Good afternoon. Our target was a DUF1499 domain-containing protein from Chloroflexales, and our binder was a nanobody, a single antibody domain with three variable loops, CDR1 to CDR3. Every structure and every verdict on binding you'll hear about was computed; nothing was measured at the bench.

The target chain: MVGAPEGLGVRDGHLAPCPASPNCVSTQADQADREHAMTPIAYGGPAASAIASIAELVAAEPRTEIVTAEGPYLHAVFRSPTMGYPDDVEFYVDEAAGLIHFRSASRLGESDLGVNRRRMQGLIAALEAVLK

The starting nanobody: QVQLVETGGGLVQAGGSLRLSCVASGGTFSIHLMGWFRQAPGKERDFVAGIRWNGDGTYYQDSVKGRFTISRDNAKNTVYLQMNSLKPEDTAVYYCKALLYITGGVFRIEEVWGRGTLVTVSS

Folding the sequences together gives this model.
Amino acid sequence: MVGAPEGLGVRDGHLAPCPASPNCVSTQADQADREHAMTPIAYGGPAASAIASIAELVAAEPRTEIVTAEGPYLHAVFRSPTMGYPDDVEFYVDEAAGLIHFRSASRLGESDLGVNRRRMQGLIAALEAVLK
Amino acid sequence: QVQLVETGGGLVQAGGSLRLSCVASGGTFSIHLMGWFRQAPGKERDFVAGIRWNGDGTYYQDSVKGRFTISRDNAKNTVYLQMNSLKPEDTAVYYCKALLYITGGVFRIEEVWGRGTLVTVSS
Repeated sequence: MVGAPEGLGVRDGHLAPCPASPNCVSTQADQADREHAMTPIAYGGPAASAIASIAELVAAEPRTEIVTAEGPYLHAVFRSPTMGYPDDVEFYVDEAAGLIHFRSASRLGESDLGVNRRRMQGLIAALEAVLK
Repeated sequence: QVQLVETGGGLVQAGGSLRLSCVASGGTFSIHLMGWFRQAPGKERDFVAGIRWNGDGTYYQDSVKGRFTISRDNAKNTVYLQMNSLKPEDTAVYYCKALLYITGGVFRIEEVWGRGTLVTVSS
């Protein structure tokens, strides 16, 4: 089993950068970097409420594990069907900016065939529906 | 340390009913959400039903809507799953899951699983 990469978490308001490989998406990537960039979620509420809603959504998904859900930060692992390949999904709520940031990255390989982006698109839609 | 213990599983004929219970105990915690998952032989563990511990909120997988009812008893830290009109395809190990708020410090949420209870529905 492949362990978590170093550098996950939040440092000075930032999640880890994406590597050069296309199997990562991040709201904190340069927005001109279409391979990695996604739009952060607008959110003006308390971080604890957002993290609780995120945890609820993640917990209902198959093959997930919440590794950390503490303060404004959540880290979960999603595993592929069949082979169990791990992707790290992180959320960081920046209350001062009114934004929820996220990063979704595969631990293995180069290409994810769009899996990380599609996952986040689905989670964003579900999260926006409950955070109103 | 928080533990979840499921009871109520067993063998039942198709069309029959069972009621599962899951009790959360141990440690200091507040329940945010409890629910049920199931794992049939050779299949992945799938969501069945969930209930928010305070306020409104129940969730059901489409295949069980109308047949299963989730409920809670907050005083007993217990979630229930009433399973009616059971079908052979409902055969699985049923697992209780909880999302807990952990008090006494920085806000935290923890995920806890029970050990499971077997439900067998025969033709």

Residues are numbered sequentially along each chain, not by an antibody scheme.

In the starting model, the nanobody sat across target helices carrying Ala48, Ile51, Ala52, Ala55, Glu56 and Ala59, and reached a neighboring strand and loop from Glu65 to Gly71. CDR3 did most of the work. Its Leu99, Phe107 and Ile109 packed against the small, greasy helix residues, while Phe107 and Ile109 also made backbone-to-backbone hydrogen bonds with Gly71 and Ala69. Binder Glu111 used its side chain to hydrogen-bond the backbone of Ile66. Around target Glu56 sat His32 and Leu33 from CDR1, and Arg52 and Tyr59 from CDR2, with Arg52 forming a salt bridge. Framework Glu44 paired with target Arg63. This was our first working design.

## Design 1: E111M

Consider E111M, in CDR3, which was predicted to worsen binding by a wide margin. Glu111 had hydrogen-bonded the backbone of target Ile66 and packed on that residue. With Met111, the model no longer settled on a trustworthy placement. Methionine is similar in length but uncharged, so the likely cost was the lost hydrogen bond. The working design stayed as it was.

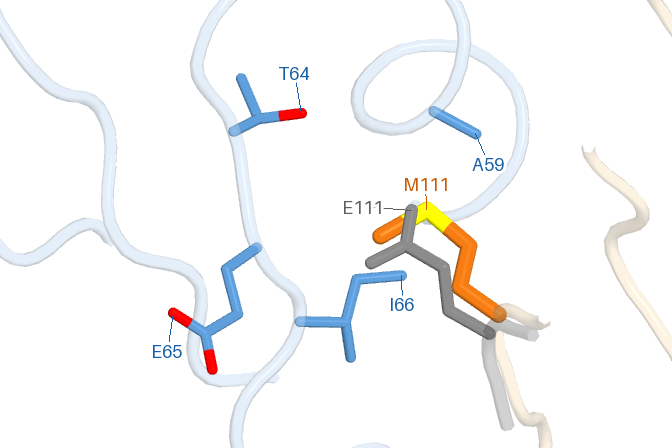
E111M beside target Ile66, Glu65, Thr64 and Ala59, with the old side chain in gray, the new one in orange and the target in blue. The close-ups each come from a single predicted structure, whose polar contacts are dashed; a bond that most other predictions lack is treated as absent in the text.

## Design 2: F107K/I109V

The predicted effect of F107K/I109V on binding, judged against the working design, was a large reduction. Both residues are in CDR3. Phe107 had packed on target Ala48 and Ile51, and Ile109 on Ile51, Ala52 and Ala55. The double mutant gave no dependable pose. A charged lysine probably suits that greasy surface poorly, while valine is merely a smaller version of isoleucine, but the two mutations came together and the blame can't be divided. Neither was kept.

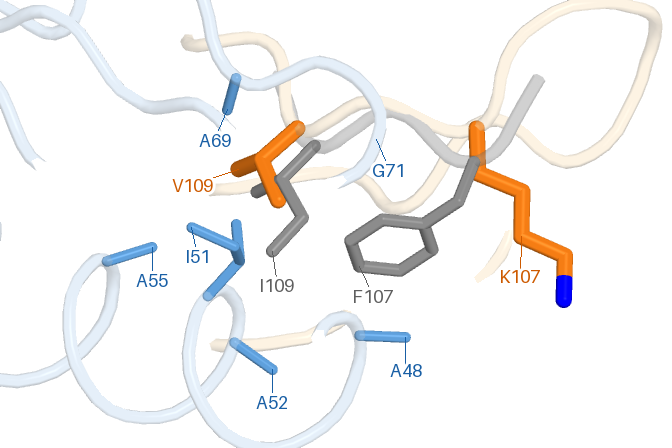
F107K and I109V near target Ala48, Ile51, Ala52, Ala55, Ala69 and Gly71.

## Design 3: H32R/E111D

We scored H32R/E111D. Predicted verdict: a heavy loss. In CDR1, His32 had hydrogen-bonded target Glu56; in CDR3, Glu111 had held the backbone of Ile66. Neither contact could be read with confidence in the new model. Aspartate keeps the negative charge but is shorter, so it may not have reached Ile66 as well. Still, the arginine arrived at the same time, and this design can't say which change mattered. The working design carried on unchanged.

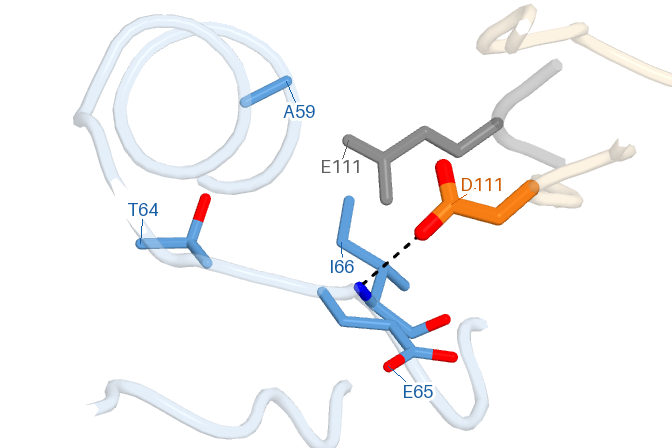
E111D, one of the two mutations in this design, beside target Ile66, Glu65, Thr64 and Ala59.

## Design 4: R52N

Consider R52N, in CDR2, which was predicted to worsen binding severely. Arg52 had formed a salt bridge with target Glu56. Asparagine is shorter and carries no charge, so it couldn't replace that pairing, which is the probable reason for the drop. The model offered no reliable position for Asn52. Arginine stayed.

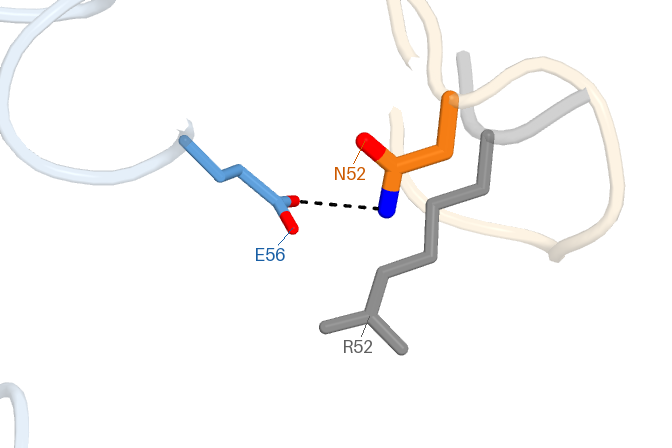
R52N opposite target Glu56.

## Design 5: T103D

The predicted effect of T103D on binding, judged against the working design, was an improvement. Yet residue 103, in CDR3, had no steady contact with the target either before or after. Elsewhere, Tyr101 lost its packing on target Ala52, and Phe107 lost its packing on Ile51. On contacts alone we'd have expected no benefit, so they don't explain the result. T103D was carried forward into a new working design.

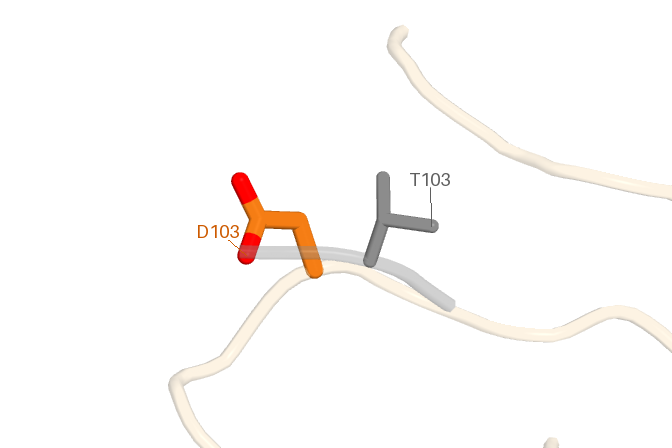
T103D in CDR3, with no target residue close enough to be drawn.

## Design 6: F107Y

We scored F107Y. Predicted verdict: a gain. In the working design, Phe107 packed on target Ala48 and shared a backbone hydrogen bond with Gly71. Tyr107 kept that bond, but its ring now packed on Glu70 and Gly71 instead of Ala48. Tyrosine keeps the aromatic ring and adds a polar hydroxyl, which plausibly suits the more polar surroundings near Glu70. The mutation joined T103D in the working design.

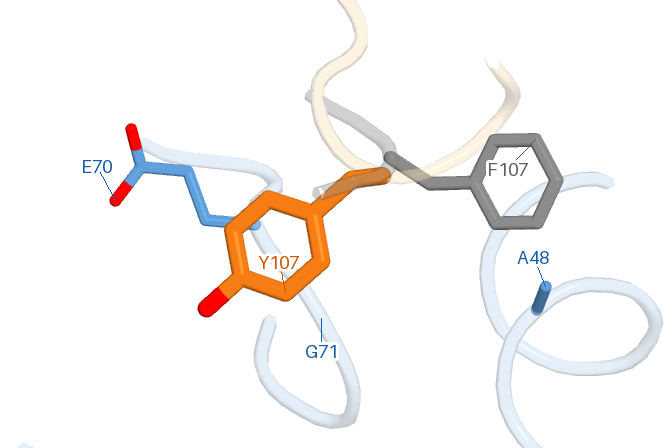
F107Y near target Ala48, Glu70 and Gly71.

## Design 7: R52V

Consider R52V, which was predicted to worsen binding by a large amount. We were back in CDR2, at the arginine that formed a salt bridge with target Glu56. Valine made only fleeting contact with Glu56, and the whole pose shifted. It is uncharged, as asparagine had been in design 4, so loss of the charge pairing is again the likeliest explanation. Arg52 remained in the working design.

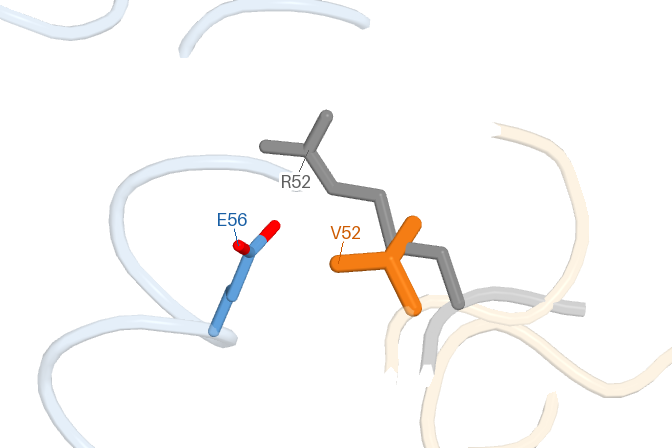
R52V opposite target Glu56.

## Design 8: D56G/G57S

The predicted effect of D56G/G57S on binding, judged against the working design, was an improvement. Both residues are in CDR2, and neither touched the target steadily before or after. The visible changes lay elsewhere. Binder His32 left target Glu56 and hydrogen-bonded the backbone of Ala52 instead, while Lys97 lost its packing on Ala59. That is a trade, and it doesn't clearly account for the gain. Nor can we say which of the two mutations helped. Both were carried forward together.

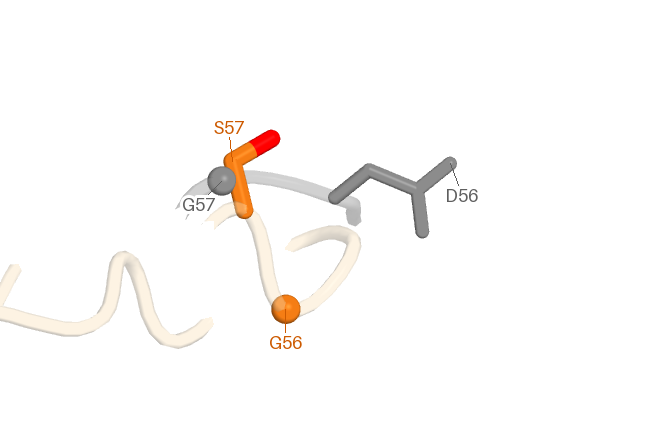
D56G and G57S in CDR2, with the old binder laid onto the new pose and no target residue close enough to be drawn.

## Design 9: L33F

We scored L33F. Predicted verdict: neutral. Leu33, in CDR1, packed on target Glu56, and so did Phe33. Framework residues Phe37 and Glu44 picked up packing on Ala60 and Arg63, without a predicted benefit. Both side chains are hydrophobic, so this spot apparently tolerated the exchange. The working design kept leucine.

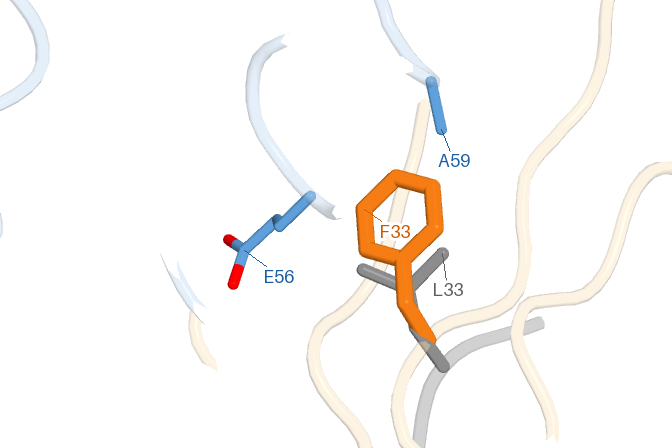
L33F near target Glu56 and Ala59.

## Design 10: E111V

Consider E111V, which was predicted to worsen binding greatly. Val111 still packed on target Ile66, but the side-chain hydrogen bond to that residue's backbone was gone. Arg108 also lost its packing on Glu70, while Glu44 gained some on Arg63. Valine can offer grease but not that hydrogen bond, and its absence probably outweighed the packing that remained. Glu111 stayed in place.

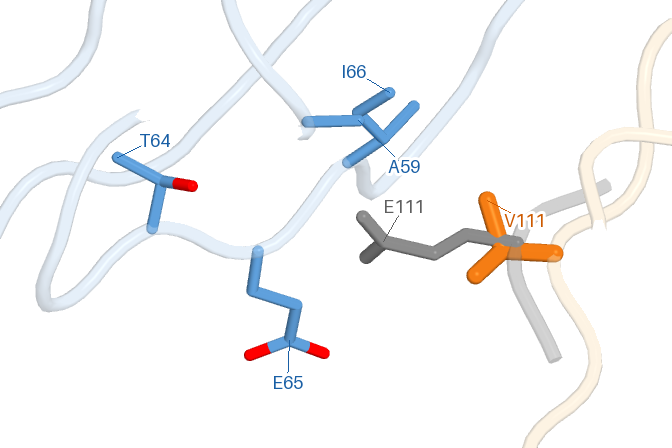
E111V beside target Ile66, Glu65, Thr64 and Ala59.

## Design 11: L99F/Y101F

The predicted effect of L99F/Y101F on binding, judged against the working design, was a large reduction. In CDR3, Leu99 had packed on target Ala55 and Ala59, while Tyr101 had only grazed Ala52. The new model placed neither phenylalanine reliably. Phenylalanine is bulkier than leucine and may have crowded the helix, but Tyr101 also lost its hydroxyl, so the cause stays open. Neither mutation was adopted.

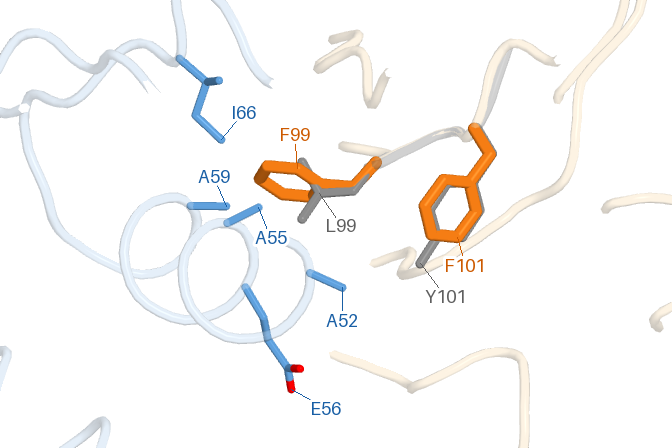
L99F and Y101F near target Ala52, Ala55, Glu56, Ala59 and Ile66, with the variant laid onto the earlier design's pose.

## Design 12: L33Q

We scored L33Q. Predicted verdict: a severe loss. Gln33 still packed on target Glu56, and Ile109 even gained packing on Ile51, so the contact list doesn't show the problem. One inference is that a polar side chain pays a price here that leucine and phenylalanine avoid. Leu33 was retained.

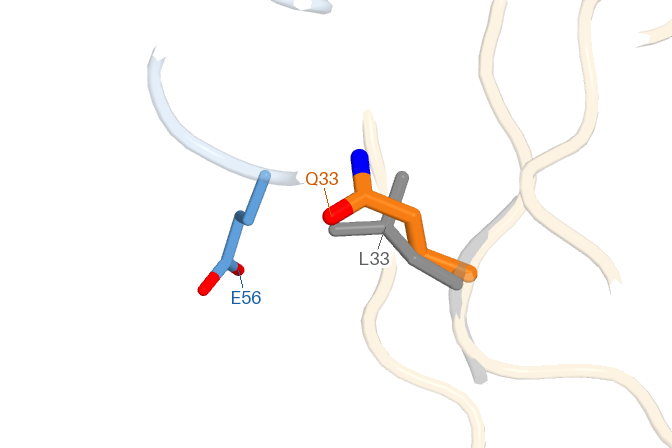
L33Q near target Glu56.

## Design 13: K97L

Consider K97L, in CDR3, which was predicted to worsen binding dramatically. The side chain of Lys97 had hydrogen-bonded the backbone of target Ala59. Leucine can't form a side-chain hydrogen bond, which probably explains much of the drop, and the model found no convincing placement for it. The working design kept its lysine.

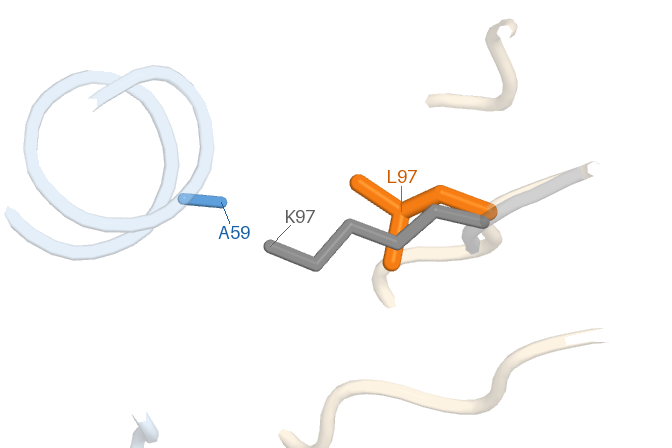
K97L near target Ala59, with the variant laid onto the earlier design's pose.

## Design 14: Y107F

The predicted effect of Y107F on binding, judged against the working design, was a reduction. This reversed the mutation from design 6. Phe107 packed on target Ala48, Ile51 and Gly71 and kept its backbone bond to Gly71, but gave up Tyr107's packing on Glu70. More greasy contact didn't compensate, which again suggests that the hydroxyl is useful here. Tyr107 stayed.

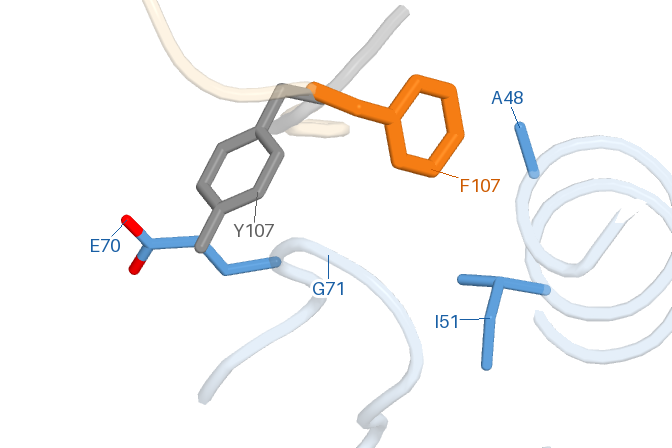
Y107F near target Ala48, Ile51, Glu70 and Gly71.

## Design 15: E110D

We scored E110D. Predicted verdict: neutral. Residue 110, in CDR3, had no steady target contact with either side chain. The swap kept the negative charge and shortened the side chain slightly, and Glu44's added packing on Arg63 made no predicted difference. The working design was left alone.

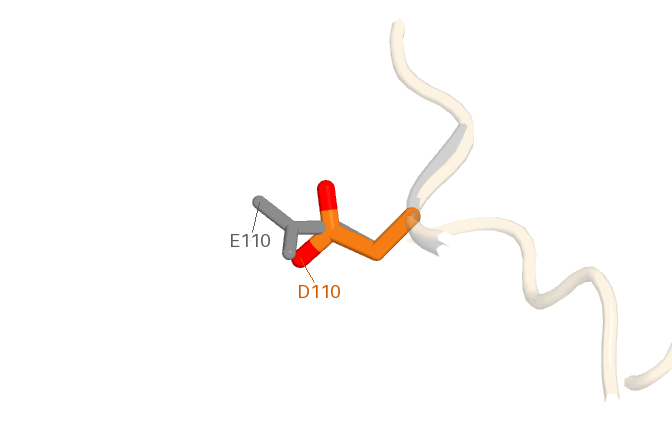
E110D in CDR3, with no target residue close enough to be drawn.

## Where the working design ended up

The best design overall was the one reached at design 8, carrying D56G, G57S, T103D and F107Y. It was predicted to bind far better than the starting nanobody, with a confidently modelled interface.

The final nanobody: QVQLVETGGGLVQAGGSLRLSCVASGGTFSIHLMGWFRQAPGKERDFVAGIRWNGGSTYYQDSVKGRFTISRDNAKNTVYLQMNSLKPEDTAVYYCKALLYIDGGVYRIEEVWGRGTLVTVSS

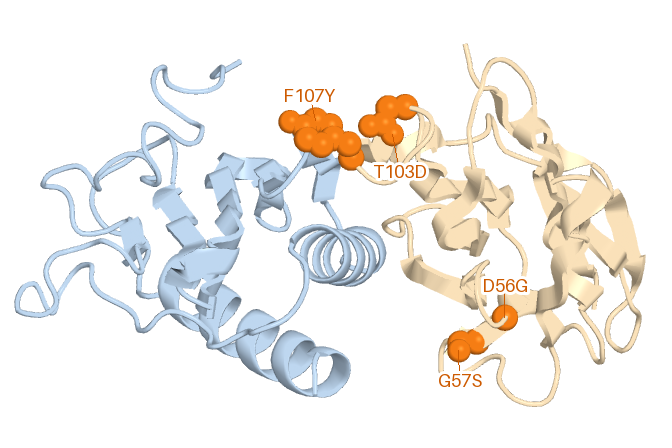
The whole final complex, with the target in pale blue, the binder in pale orange and the side chains that differ from the start shown as orange spheres.

## What this target wants from a binder

The predictions favor a greasy center with well-placed polar anchors around it. At 52, keep arginine to pair with target Glu56; both uncharged replacements were predicted to fare far worse. At 111, keep glutamate for the backbone of Ile66. Methionine and valine each failed alone in the predictions, while aspartate was tested only alongside H32R, so its own effect is uncertain. At 97, keep lysine for the backbone of Ala59, and avoid leucine.

At 33, use a hydrophobic side chain: leucine and phenylalanine scored alike, but glutamine did not. At 107, tyrosine was favored over phenylalanine in both directions; lysine looks risky, though it was tried only with I109V. Leu99 and Ile109 pack against the helix alanines and are sensible to keep, but their replacements were tested only in pairs.

Finally, look beyond direct contacts. T103D, and D56G/G57S as a pair, were predicted to help without touching the target steadily, for reasons the contacts leave unexplained.